# Nanobody edits against an L,D-transpeptidase-like protein

The target is an L,D-transpeptidase-like protein from Chitinophagaceae.

Target sequence: MALVLTSVAISQPKVDKDEYYVVIKKSDFTLTVYNRNHVWVARYPVVFGSKDLGDKMIAGDRKTPEGTFHIVSKKVHSKWCRFLALDYPNAESYEKFNERKAHGVISPNASIGGGIGIHGTWPNEDFAVDNYQPWTEGCISTKNEYIIELYNLLPVGTKVIIEP

Starting nanobody, numbered sequentially along the chain: QVQLQESGGGLVQPGGSLRLSCAASGSTSDIFRMGWYRQAPGKQRELVAAILINGSTIYADSVKGRFTISRDNAKNTVYLQMNSLKPEDTAVYYCTARIAPRPADYWGQGTQVTVSS

The predicted pose of the binder on its target:
């Protein structure tokens, strides 16, 4: 008999992955949280991995991908406070990548990359965000206080739209 | 516009307790976050505790296990229960609120907490 049950009925908040969604606008260096009625409820400054704000094309270009993503996991991070992982590369990502290969925009040997998320800064380095300093490998970074708020607010499955 | 009124500060011996209150009035219907910052002389203002619209709580590491933030939505009031107080908790404590859709921070005028040695 494999008994691994919690038969205890406890009142827990229902996780609603659709209560909020996120829009990151690279040109504005902002991350905005919207509720389901499309009213923005919080806006945070963010920085990226490169001064080139174009769409990510290949592994190692340090650019932040554009498109519609979802948070797939969240963790406390030993270096950057919290890490909210995105589902890059997704189907939309591969469509663009394959089109670029087919047209010779990127090497046929290029890889698409991965490991994109939203995270904090190194300890005591929130000034990087205030100074618009690119420092990530293509991830989205905000201040440590702000990533803690996002971590506590946004469940796994939350939609994240990244725009130019 | 939101106005914040703190109360409950004072002088307490080490190991003692205080309960801070912060009542919000005005246009309070969409408070996204309420919380407490503190500032000791010569130090930067630091987050102590916050409570988000979804009920999640956030604490500075230095106060975890000793301080508890709670909210009474009917009164638009947030409380900070401060137990096991230490001299390093001595500071001015500021209530803050963040209100959708314009997440501007509103600040109270502060209340002094002094933990005597």

All structures and binding effects here are computed predictions, so experiments might show something different.

## CDR1 and the patch around target V41

Q: In the starting nanobody, F32 rests against target V41, A42 and L153, R33 forms salt bridges with target E145 and E149, and I53 grazes target Y20 and L153. What does F32R/R33S/I53V do to affinity?

A: It greatly reduces predicted affinity, and the edits are dropped. No reliable bound structure emerges. Putting a charge on a nonpolar patch and removing salt bridges could both hurt, but this design cannot separate the edits' effects.

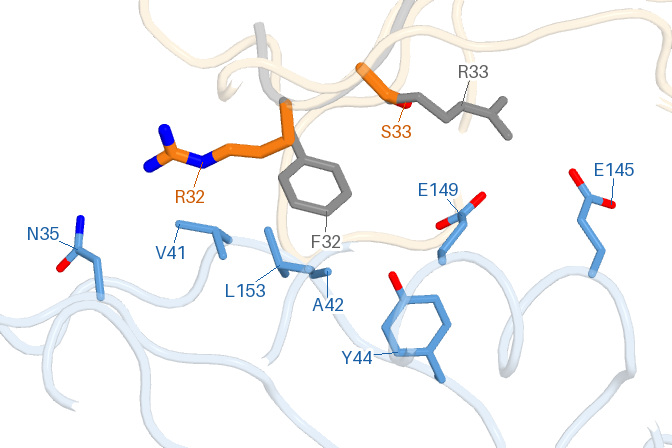
F32R and R33S overlaid on the earlier pose near target V41, E145, E149 and L153, with old side chains gray, new ones orange and target residues blue. Here and below, any dashes link polar atoms that lie close in one sampled model; the text counts only contacts that most of the models share.

Q: The binder's I58 lies against target I148 and E149, and its P101 against target W40. If we change both along with F32, making F32R/I58V/P101G, do we lose affinity?

A: Yes, predicted affinity falls steeply, and the binder cannot be placed with confidence. F32R is shared with the previous design, which makes it a suspect without proving it responsible.

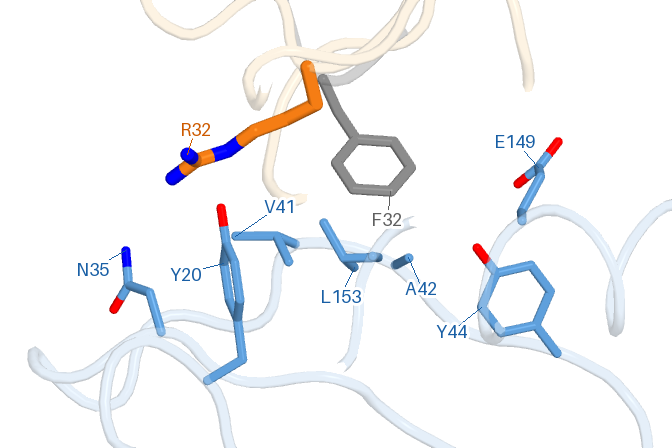
F32R overlaid on the earlier pose beside target V41, A42, Y44 and L153.

Q: F32Y adds only a hydroxyl to the ring that meets target V41, A42 and L153. Does it leave binding unchanged?

A: No, modelled binding goes down sharply, with no dependable pose to inspect. In this setting, the hydroxyl may give up water without finding a hydrogen-bond partner.

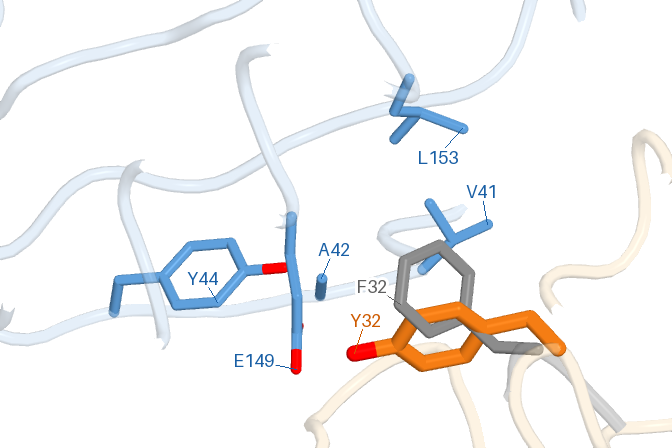
F32Y overlaid on the earlier pose among target V41, A42, Y44 and L153.

Q: F32L keeps the side chain on that same patch nonpolar but removes its ring. Does it give the target a stronger partner than the best design so far?

A: No, a much weaker one is predicted, again without a trustworthy pose. Hydrophobicity alone seems insufficient, perhaps because leucine lacks the broad, flat face of a ring. The starting sequence remains the best design so far.

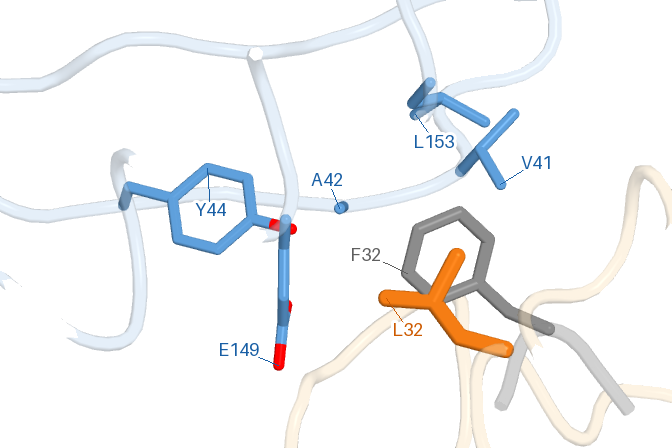
F32L beside target V41, A42, Y44 and L153.

## CDR3 beside target W40 and E149

Q: The binder's P101 leans on target W40. What does P101G alone do to affinity?

A: It raises predicted affinity and is carried forward. G101 makes a backbone-to-backbone hydrogen bond with target W40. Glycine has the amide hydrogen that proline lacks, as well as more freedom to turn, which probably permits this pairing. Elsewhere, binder S56 trades its packing and its bond to the backbone of target N152 for a different hydrogen bond to that residue. A helpful edit was thus hidden in the earlier F32R/I58V/P101G design.

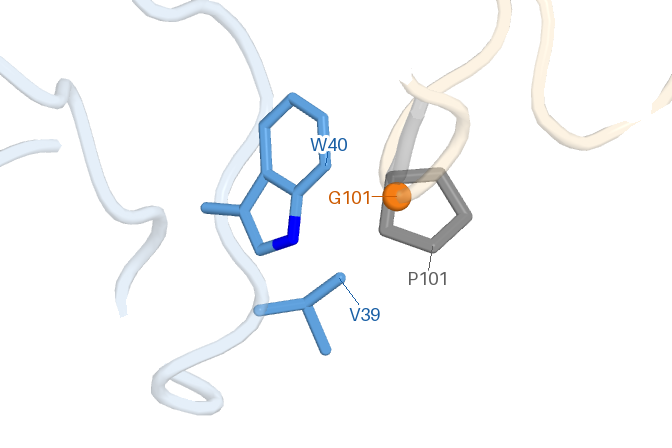
P101G next to target V39 and W40.

Q: The binder's R98 forms a salt bridge with target E149. If we make R98N, do we lose affinity?

A: Yes, computed affinity falls a long way, and no convincing complex is found. Asparagine is neutral and much shorter, so it cannot make the salt bridge and may not reach the glutamate at all.

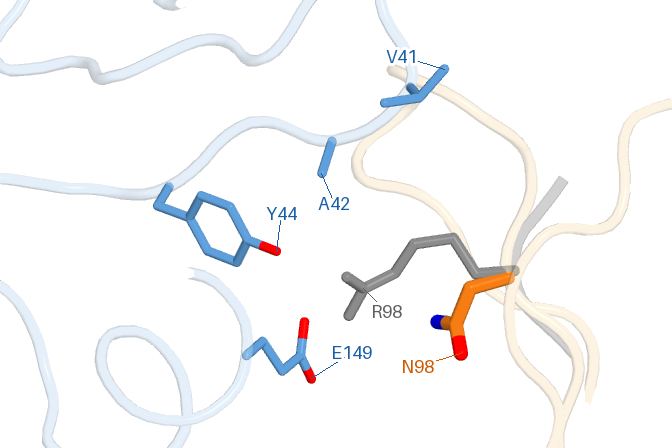
R98N overlaid on the earlier pose near target Y44 and E149.

Q: R98Y replaces the same partner of target E149 with a large aromatic residue. Does it leave binding unchanged?

A: No, predicted binding is far weaker, and the pose is uncertain. Tyrosine offers bulk and a hydrogen-bond donor, yet neither neutral replacement works, suggesting that the positive charge matters. R98 stays.

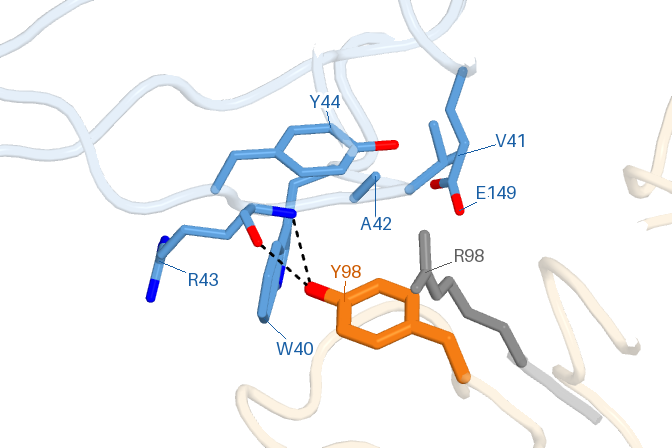
R98Y with target W40, R43, Y44 and E149.

Q: The binder's G101 holds target W40 through its backbone. Does G101L give the target a stronger partner than the best design so far?

A: No, the prediction is a roughly equivalent one, so glycine stays. L101 keeps the backbone bond and adds packing against target V39 and W40. The extra contact brings no evident gain, possibly because it is offset by lost backbone freedom.

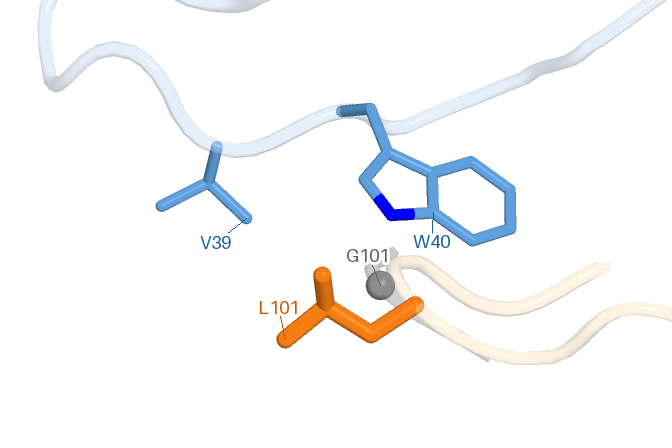
G101L beside target V39 and W40.

## CDR1 near target Y44, E145 and E149

Q: The binder's R33 pairs with the negative charges of target E145 and E149. What does R33K do to affinity?

A: It raises modelled affinity, and the edit joins P101G in the best design so far. K33 keeps both salt bridges and also lies against target E149. The slimmer lysine may fit these glutamates better while supplying the same charge.

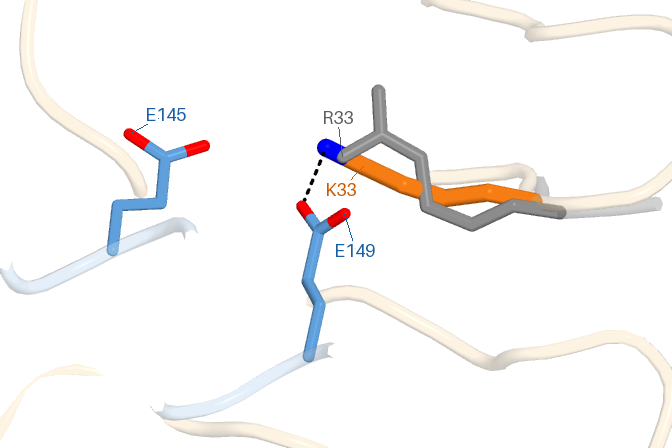
R33K with target E145 and E149.

Q: The binder's F32 still sits on target V41, A42 and L153, while its CDR3 residues I99 and A104 make no lasting target contact. If we make F32Y/I99L/A104R, do we lose affinity?

A: No, we are predicted to gain it, and all three edits are kept. Y32 preserves the ring's packing and hydrogen-bonds to target Y44. L99 just brushes target V41, and R104 makes no persistent contact.

A satisfied hydroxyl is a plausible benefit, but F32Y alone did badly in the starting sequence. The accompanying edits, or the earlier P101G and R33K, may let the ring settle differently. No single edit can take the credit.

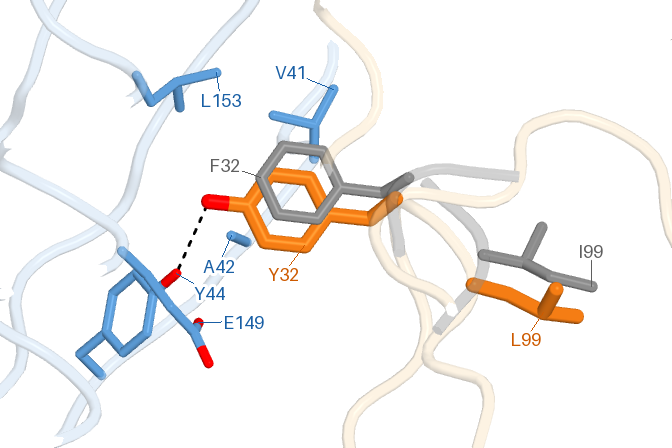
F32Y and I99L near target V41, A42, Y44 and L153.

## CDR3 along target V39 to V41

Q: The binder's G101 now has backbone hydrogen bonds to the backbones of target W40 and V41. Does G101L leave binding unchanged in this setting?

A: No, computed binding drops heavily, and no reliable pose remains. The same edit was neutral before R33K and F32Y/I99L/A104R. Perhaps the loop now lies in a way that leaves less room for a side chain.

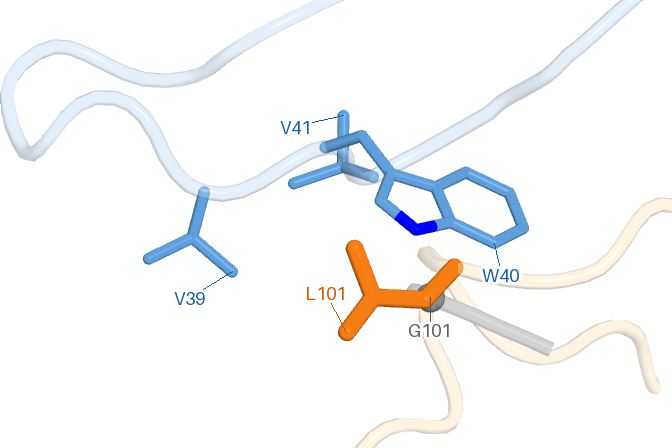
G101L overlaid on the earlier pose by target V39, W40 and V41.

Q: G101P returns the starting residue to this position beside target W40 and V41. Does it give the target a stronger partner than the best design so far?

A: No, a far weaker partner is expected, with no well-defined placement. Proline cannot donate a backbone hydrogen bond and restricts the loop's shape, either of which could disrupt the pairing. G101 is retained.

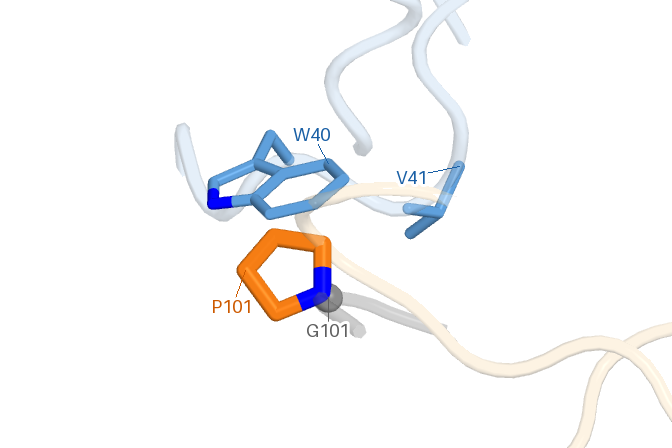
G101P overlaid on the earlier pose by target W40 and V41.

Q: The binder's neighboring A100 touches target V41. What does A100V do to affinity?

A: It raises predicted affinity, and this becomes the best design so far. V100 meets the same target residue, V41. Its branched side chain probably covers that nonpolar surface more fully than alanine's methyl group does.

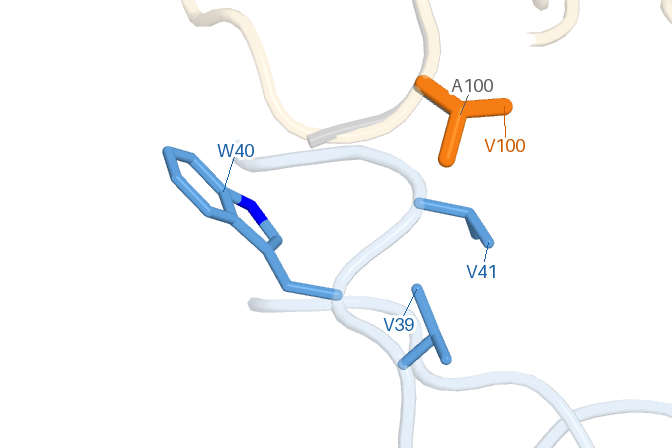
A100V beside target V39, W40 and V41.

## CDR2, CDR3 and the contact with target N152

Q: The binder's I53 makes only glancing contact with target Y20 and L153. If we make I53V, do we lose affinity?

A: Yes, modelled affinity falls, so isoleucine stays. V53 still skims the same target residues. Nearby, binder L52 loses its packing against target N152, while binder S56 gains a hydrogen bond to it. The direct contacts do not explain the loss; I53 may instead help position CDR2.

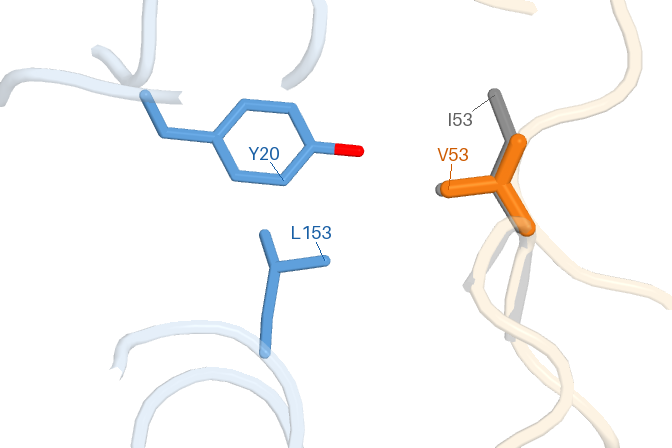
I53V with target Y20 and L153.

Q: With V100 in place, the binder's G101 pairs with the backbone of target W40. Does G101L leave binding unchanged here?

A: No, predicted binding goes down greatly, and the edit is dropped. L101 touches target W40, but the backbone bond is gone and the binder shifts. Binder Y32 no longer packs against target Y44, nor binder L52 against target N152. Accommodating leucine seems to disturb contacts well beyond its own loop.

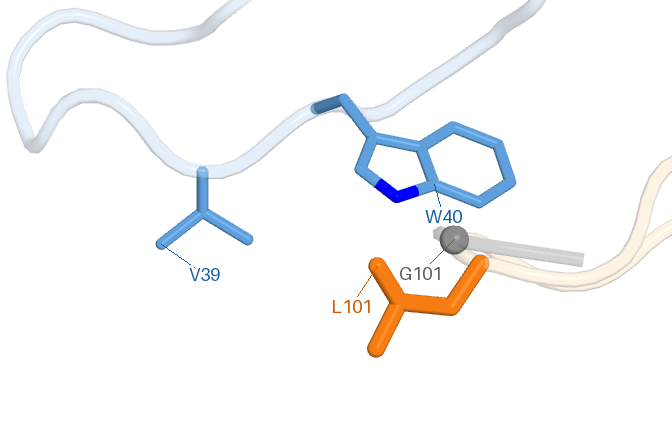
G101L next to target V39 and W40.

## The whole interface

The best design overall carries F32Y/R33K/I99L/A100V/P101G/A104R. It is predicted to bind far better than the starting nanobody, and its interface is modelled with confidence.

Final sequence: QVQLQESGGGLVQPGGSLRLSCAASGSTSDIYKMGWYRQAPGKQRELVAAILINGSTIYADSVKGRFTISRDNAKNTVYLQMNSLKPEDTAVYYCTARLVGRPRDYWGQGTQVTVSS

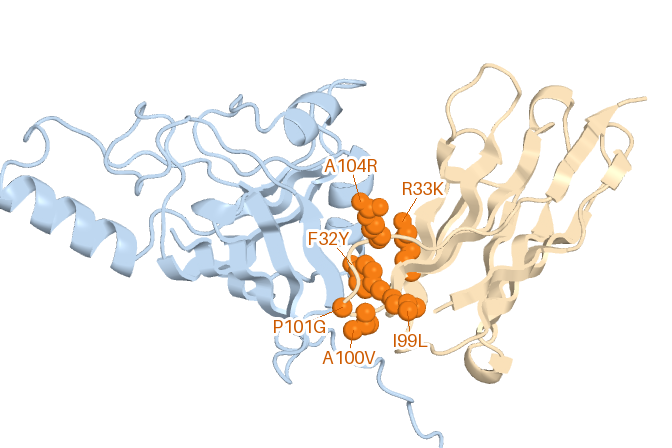
The whole final complex, with the target pale blue, the binder pale orange and side chains that differ from the start as orange spheres.

The predictions favor positive charge facing the target's acidic helix: lysine at binder position 33 for target E145 and E149, and arginine at 98 for target E149. They also favor an aromatic ring at binder position 32, against target A42, Y44 and L153. Tyrosine can add a hydrogen bond there, though it succeeds only in the company of other edits.

In CDR3, they favor valine at 100 against target V41 and glycine at 101 for backbone pairing with target W40. Around this core, binder Y37 hydrogen-bonds to target E145, while binder L52, N54, T57 and I58 meet the target helix from I148 to L153. None of these surrounding residues is edited alone, so their preferences remain open.

The predictions argue against leucine, and probably arginine, at binder position 32, against neutral replacements at 98, and against shortening I53 to valine. At binder position 101 they disfavor proline and, once the other edits are in place, leucine, leaving glycine as the preferred partner for the target's backbone.